The target is an HTH arsR-type domain-containing protein with this sequence: MENKYQNNAKVFKALCDPNRLMIMEMLQSGERCACEILEDLQIGQSTLSHHMKILCDSGLVDSRREGKWMYYSINKEGCEAAKNLLDEITSQKESNNVGGQKCEC

The starting design is a 78-residue minibinder: SLRERRALKIIDELISLYAEDDPPMAEFQKRIRELLVNGELSPETAKAAMEEHLKDHPKDRIFIRVELARILSVYLGN

Computed backbone of the complex, before any changes:
Amino acid sequence: MENKYQNNAKVFKALCDPNRLMIMEMLQSGERCACEILEDLQIGQSTLSHHMKILCDSGLVDSRREGKWMYYSINKEGCEAAKNLLDEITSQKESNNVGGQKCEC
Amino acid sequence: SLRERRALKIIDELISLYAEDDPPMAEFQKRIRELLVNGELSPETAKAAMEEHLKDHPKDRIFIRVELARILSVYLGN
């Protein structure tokens, strides 16, 4: 089982690519089939398959297959968790200095 | 053959695309490449390879099925 840092890093790694950011923007309007994404991005099918695997593994995107067609949609819960994660790891916590001293050089 | 060269090109692209982002998937694609090169890739062999990979990677089922179907389609000439 992966530790929490490895799991959290998958989210940020999934977004560290221009094509994947464009795909996320395209999915904001609703579920899309792979053919629509291919047409709009002008990339090859194997390249799209790679990007969608990474987005799905991160929890940001859901996939389903219906016959020969692949469909993708934003995972709302996954995206909300990713926003909360970013907020948590960038928060400045109030210092709790017992005795009022941190460092005496 | 021309069909084999086309299938190998697809597999080599997939290995390269996954190498950094999903090393286990890249290793799976290397396994498929080996089966194709040594002449062992058939529907039965492809199914066995997919099932072996999915023992440790059950979330990959949809993606492996799609990619493998494409490779087999090129290899078989459909």

The site has two parts. One is a helical surface of the target carrying Gln45, Ser46, Ser49, His50 and Lys53, and the other is a neighboring patch of strands carrying Arg65 and Met70. The binder lays helix 1 against target Ser46, His50 and Lys53, while helix 4 spans both parts. All structures here are computed, and each change in binding is a prediction rather than a measurement.

The first round makes the substitution A69D in binder helix 4, where alanine has no stable contact with the target. Predicted affinity rises, and this variant becomes the working design. Asp69 forms a salt bridge with target Arg65, and binder Ile62 now rests against target Arg64 and Arg65. The likely benefit is that an idle position now pairs with an exposed positive charge.

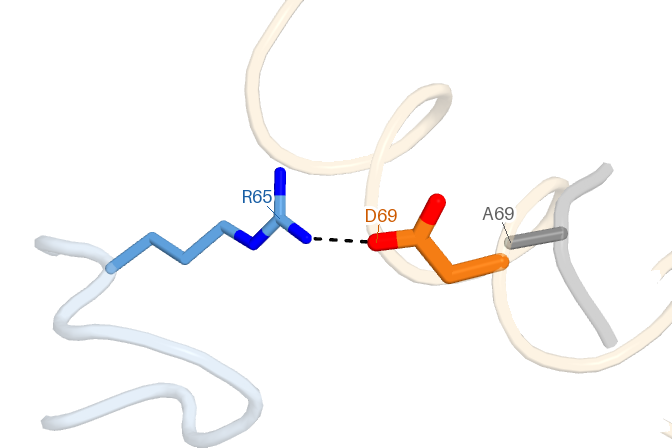
A69D beside target Arg65, with the old side chain in gray, the new one in orange and the target in blue. The close-ups each come from a single predicted structure, whose polar contacts are dashed; the description keeps to bonds found in a majority of the models.

Round two combines D21S in helix 1 with R70E in helix 4. Binder Asp21 hydrogen-bonds to target His50, and binder Arg70 to target Gln45 and Ser46. The result is a predicted loss, and neither is kept. Ser21 touches target Ile54 instead of His50, while Glu70 bonds to Ser46 but gives up Gln45. Either lost contact could be responsible.

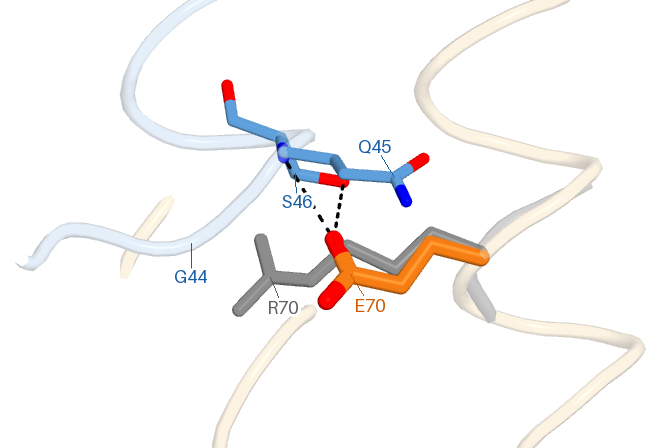
R70E near target Gly44, Gln45 and Ser46, with the old binder overlaid on the new pose.

Round three tries D21V alone, replacing the aspartate that bonds to target His50. Predicted affinity falls sharply, so Asp21 stays. Valine lies against target Ile54, and a backbone hydrogen bond between binder Leu17 and His50 also disappears. A nonpolar contact nearby seems a poor exchange for the polar bonds to the histidine.

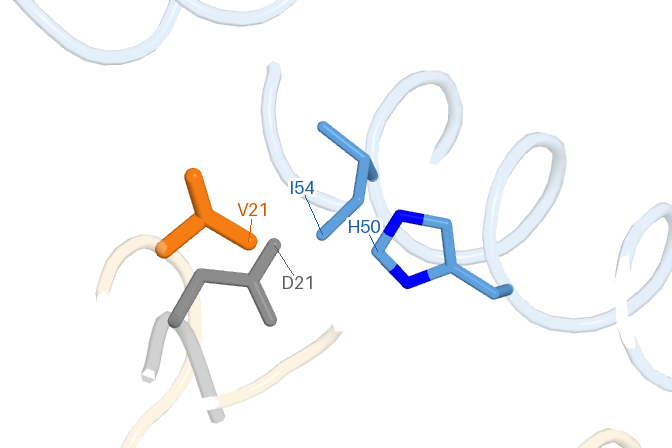
D21V with target His50 and Ile54.

In round four, helix 4 receives K59S and E67Q. Binder Lys59 has no regular partner, whereas Glu67 hydrogen-bonds to target Ser49. A large predicted loss rules the pair out. Ser59 is likewise unpartnered, and Gln67 only grazes Ser49. The weakened contact may contribute, but these small changes do not explain the size of the loss.

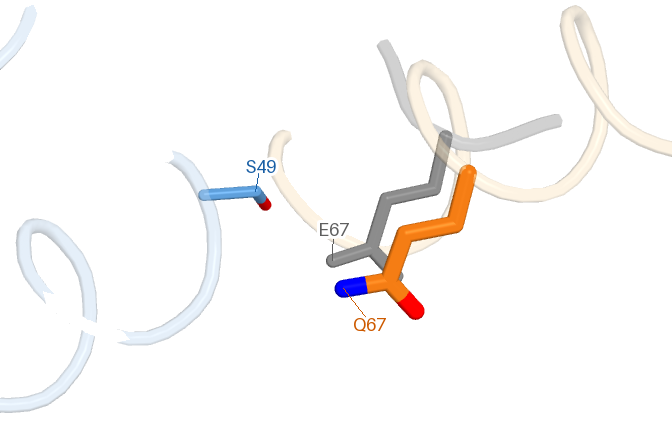
E67Q with target Ser49.

Round five makes I62D, F63I and R70H, all in helix 4. Ile62 lies against target Arg64, Arg65 and Met70; Phe63 nestles among target Met52, Lys53, Cys56, Met70 and Tyr72; and Arg70 bonds to target Gln45 and Ser46. Predicted affinity falls, and the working design stands. Asp62 gains a salt bridge to target Arg65 as binder Asp69 loses its own. Ile63 reaches only Lys53, and His70 touches Gln45 without either hydrogen bond. The smaller side chains probably fill the site less well, although the three effects cannot be separated.

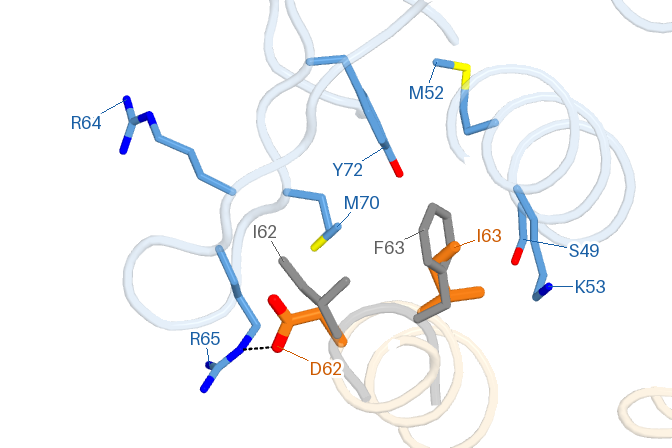
F63I and I62D with target Ser49, Met52, Lys53, Arg64, Arg65, Met70 and Tyr72.

Round six brings L14Y and Y18H to helix 1 and R65V to helix 4. Leu14 touches target Ser46, Tyr18 lies across target His50 and Lys53, and the binder's Arg65 sits near the target's Arg65, a like charge. The predicted loss is large, and all three are dropped. Tyr14 still meets Ser46, and Val65 hardly reaches the target. His18 trades its predecessor's packing for a hydrogen bond to His50, which binder Asp21 no longer makes. This disturbance may outweigh any relief of charge repulsion.

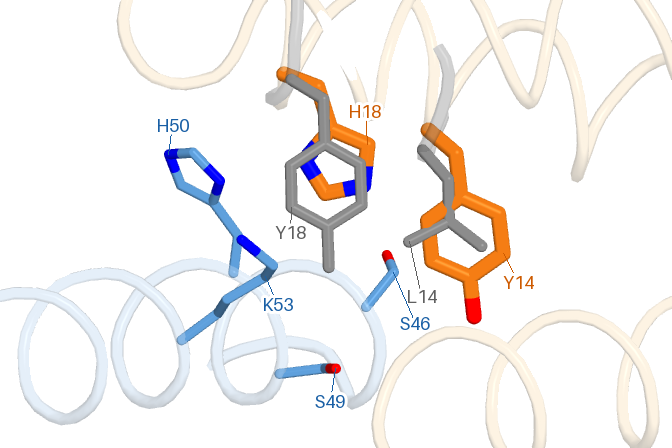
Y18H and L14Y with target Ser46, Ser49, His50 and Lys53.

Round seven pairs E67L with R70H, replacing the binder residues that bond to target Ser49 and to Gln45 and Ser46, respectively. Predicted affinity falls steeply, and the pair is set aside. Neither new side chain holds a contact, and binder Glu13 loses its hydrogen bond to target Ser46. This stretch of helix 4 appears to lose its grip.

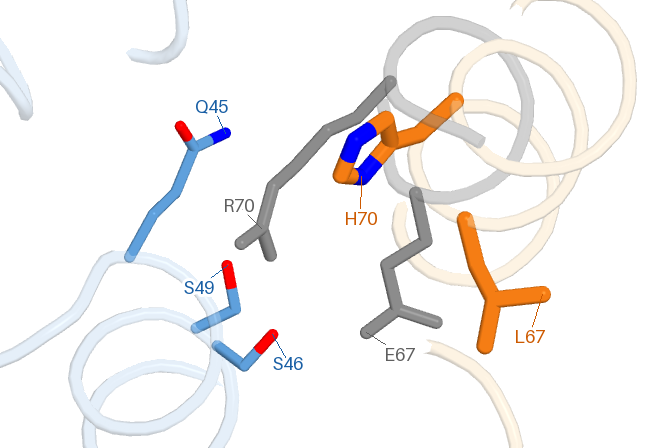
R70H and E67L with target Gln45, Ser46 and Ser49.

Round eight tests V66R in helix 4, where valine rests on target Arg65 and Met70. There is a predicted loss, so valine remains. Arg66 keeps only the Met70 contact, plausibly because its positive charge is unwelcome beside the target's arginine.

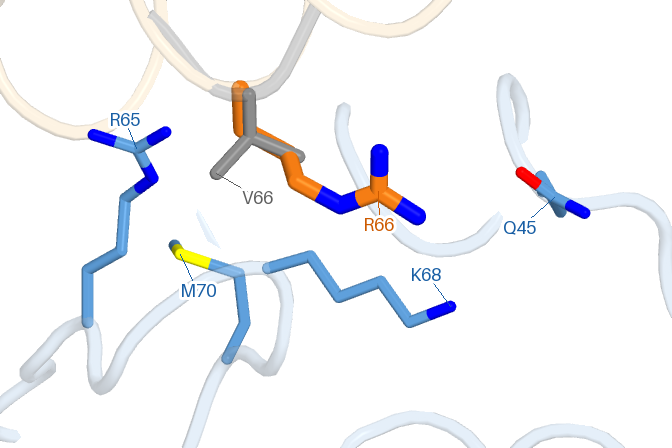
V66R with target Gln45, Arg65, Lys68 and Met70.

Round nine makes I62T and R65K. Binder Ile62 touches target Arg64, Arg65 and Met70, and binder Arg65 faces target Arg65. Predicted affinity is about level, and the working design is retained. Thr62 keeps just Met70, while Lys65 preserves the pairing of like charges. The other contacts of Ile62 seem dispensable, unless the two substitutions offset each other.

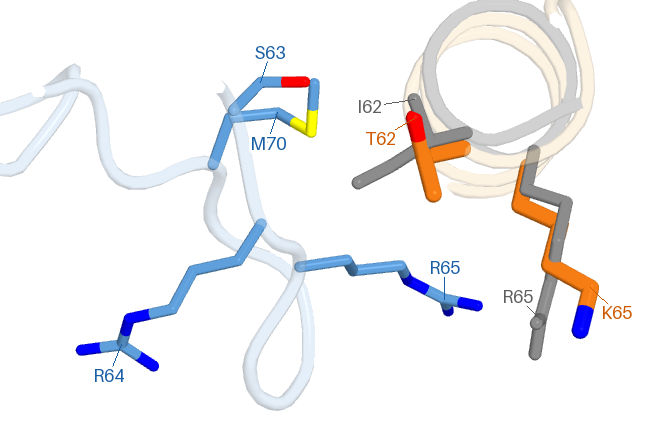
I62T and R65K with target Ser63, Arg64, Arg65 and Met70.

Round ten combines R65E, at the binder arginine facing target Arg65, with E67V, at the glutamate bonded to target Ser49. A predicted gain carries both into the working design. Glu65 forms a salt bridge with target Arg65, while Val67 makes no lasting contact. Turning repulsion into attraction is a plausible explanation, though neither substitution is tested alone. The bond to Ser49 is evidently not essential in this setting.

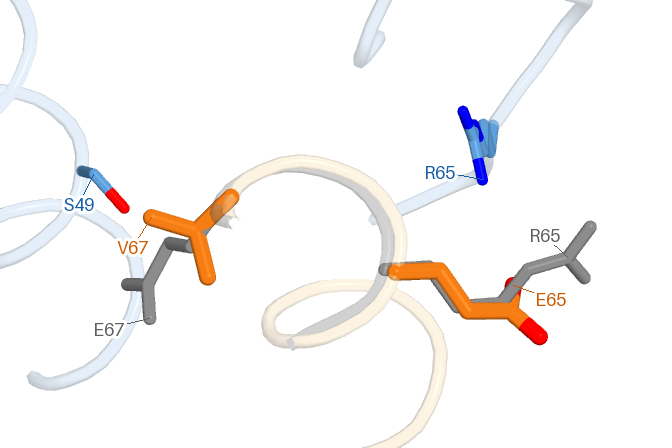
R65E and E67V with target Ser49 and Arg65.

Round eleven makes the single substitution R70G, where arginine leans on target Gln45 and bonds to Ser46. Predicted affinity falls a long way, and Arg70 is kept. The variant cannot be placed reliably on the target, so its contacts are uncertain. Glycine removes the side chain and tends to destabilize helices, and either effect could matter.

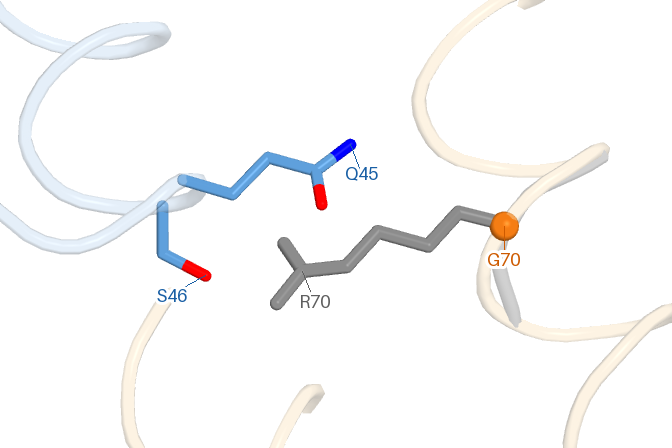
R70G near target Gln45 and Ser46, with the variant overlaid on the earlier design's pose.

Round twelve joins D21S to R70N. Binder Asp21 bonds to and lies against target His50, while Arg70 engages target Gln45 and Ser46. The pair gives a large predicted loss and is discarded. Ser21 retains a bond to His50 and Asn70 still touches Gln45, but target Ser46 loses its bonds from binder positions 13 and 70. The shorter, neutral replacement at 70 seems to do only part of arginine's job, and Ser21 may add to the cost.

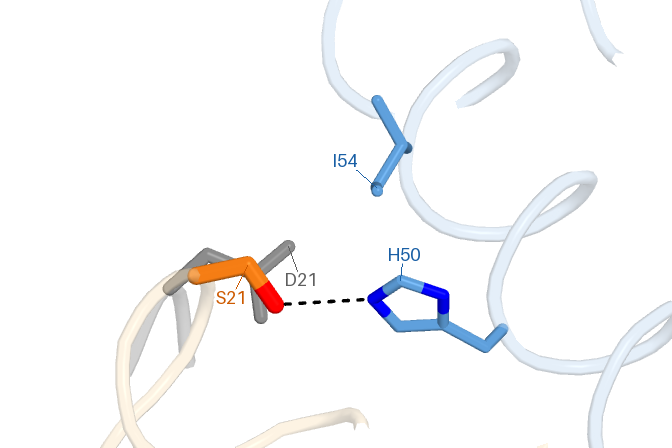
D21S with target His50 and Ile54.

Round thirteen tries E65D with R70G. Binder Glu65 pairs with target Arg65, and Arg70 meets target Gln45 and Ser46. Predicted affinity falls heavily, leaving the working design as it is. Asp65 preserves the salt bridge, whereas Gly70 has no stable contact. Since R70G alone causes a large predicted loss, it probably suffices to explain this one.

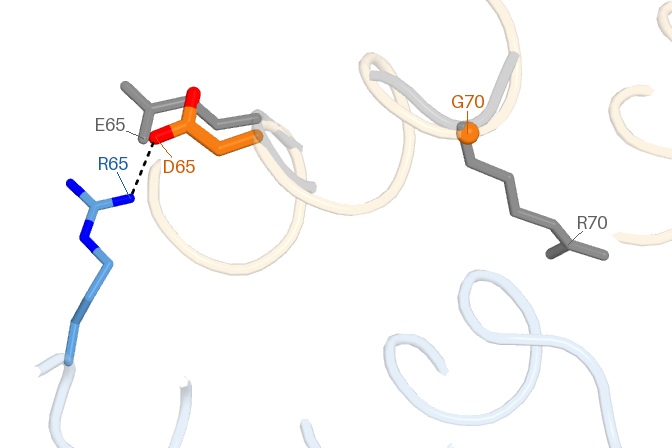
R70G and E65D with target Arg65, the old binder being overlaid on the new pose.

Round fourteen makes V66Y, at the valine touching target Arg65 and Met70. Predicted affinity scarcely moves, and the substitution is not adopted. Tyr66 keeps both contacts and adds a hydrogen bond to target Gln45, but binder Glu65 loses its salt bridge. The two changes may cancel.

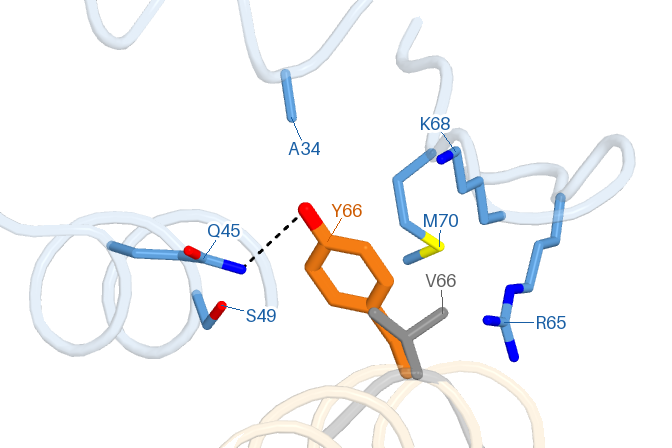
V66Y with target Ala34, Gln45, Ser49, Arg65, Lys68 and Met70.

Round fifteen combines Y18F, V66Q and V67E. Binder Tyr18 covers target His50 and Lys53, Val66 touches target Arg65 and Met70, and Val67 has no regular partner. Predicted affinity rises, and all three enter the working design. Phe18 keeps the same packing without the hydroxyl. Gln66 stays against Met70 and hydrogen-bonds to target Arg65 and the backbone of target Lys68, while the restored Glu67 makes no persistent contact. Glutamine's amide, which can both donate and accept hydrogen bonds, may help, but the credit belongs to the set.

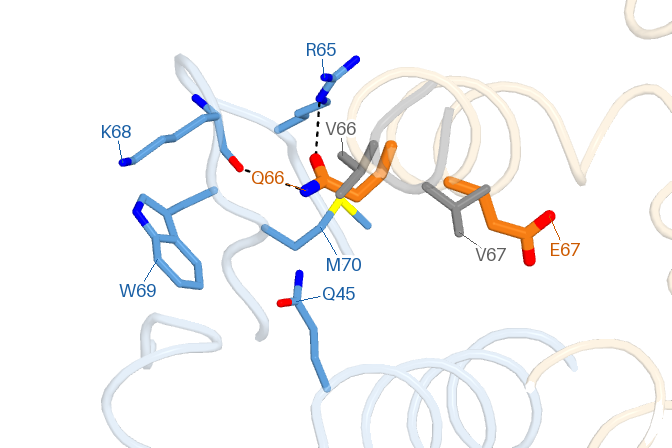
V66Q and V67E with target Gln45, Arg65, Lys68, Trp69 and Met70.

Round sixteen tests F18N, at the ring lying across target His50 and Lys53. A predicted loss follows, and Phe18 stays. Asn18 gives up that packing and bonds to His50, while binder Asp21 loses its own bond there. His18 behaves the same way in round six, which suggests that a smaller polar residue here sacrifices surface contact and competes with its neighbor.

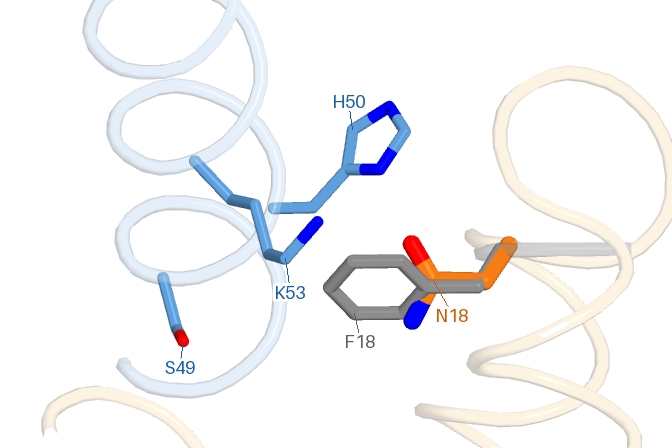
F18N with target Ser49, His50 and Lys53.

Round seventeen makes Q66F, replacing the glutamine that bonds to target Arg65 and Lys68 and touches Met70. Predicted affinity is essentially unchanged, so Gln66 remains. Phe66 lies against target Gln45, Arg65 and Met70. Broader packing apparently makes up for the missing hydrogen bonds.

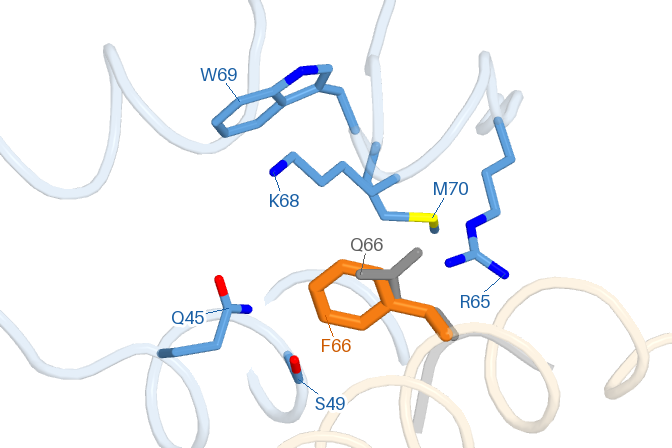
Q66F with target Gln45, Ser49, Arg65, Lys68, Trp69 and Met70.

The best design overall is that of round fifteen. It differs from the start by Y18F, R65E, V66Q and A69D, and its predicted affinity is far higher, with a confidently modelled interface. Its sequence is: SLRERRALKIIDELISLFAEDDPPMAEFQKRIRELLVNGELSPETAKAAMEEHLKDHPKDRIFIEQELDRILSVYLGN

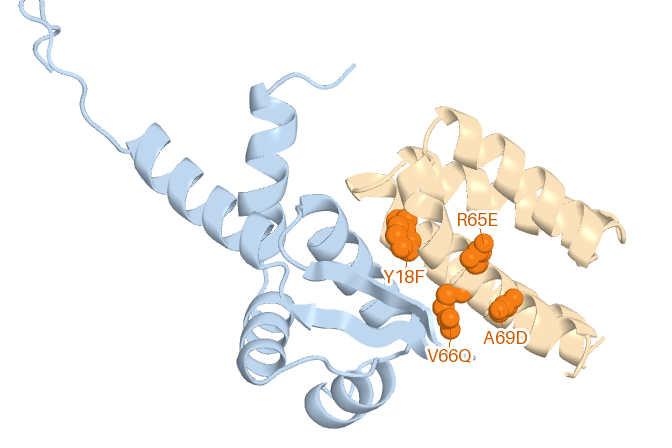
The whole final complex, with the target in pale blue, the binder in pale orange and the side chains that differ from the start as orange spheres.

Against the target's helical surface, the predictions favor a large aromatic ring at binder position 18, lying over target His50 and Lys53, and an aspartate at 21 bonded to His50. They also favor arginine at 70, reaching target Gln45 and Ser46, since every variant that replaces it shows a predicted loss. Binder Phe63 packs broadly and seems worth keeping, though it is never changed alone. The salt bridges from binder Asp22 and Asp60 to target Lys53 persist but are untested.

Around target Arg65, the predictions favor negative charge. The evidence is clearest for aspartate at binder position 69 and less direct for glutamate at 65, whose salt bridge is not a steady feature of the final model. Position 66 accepts valine, glutamine or an aromatic ring against target Met70, while the preference at 67 remains unresolved. The choices to avoid are arginine at 66, valine at 21, small polar residues at 18 and shorter side chains at 70.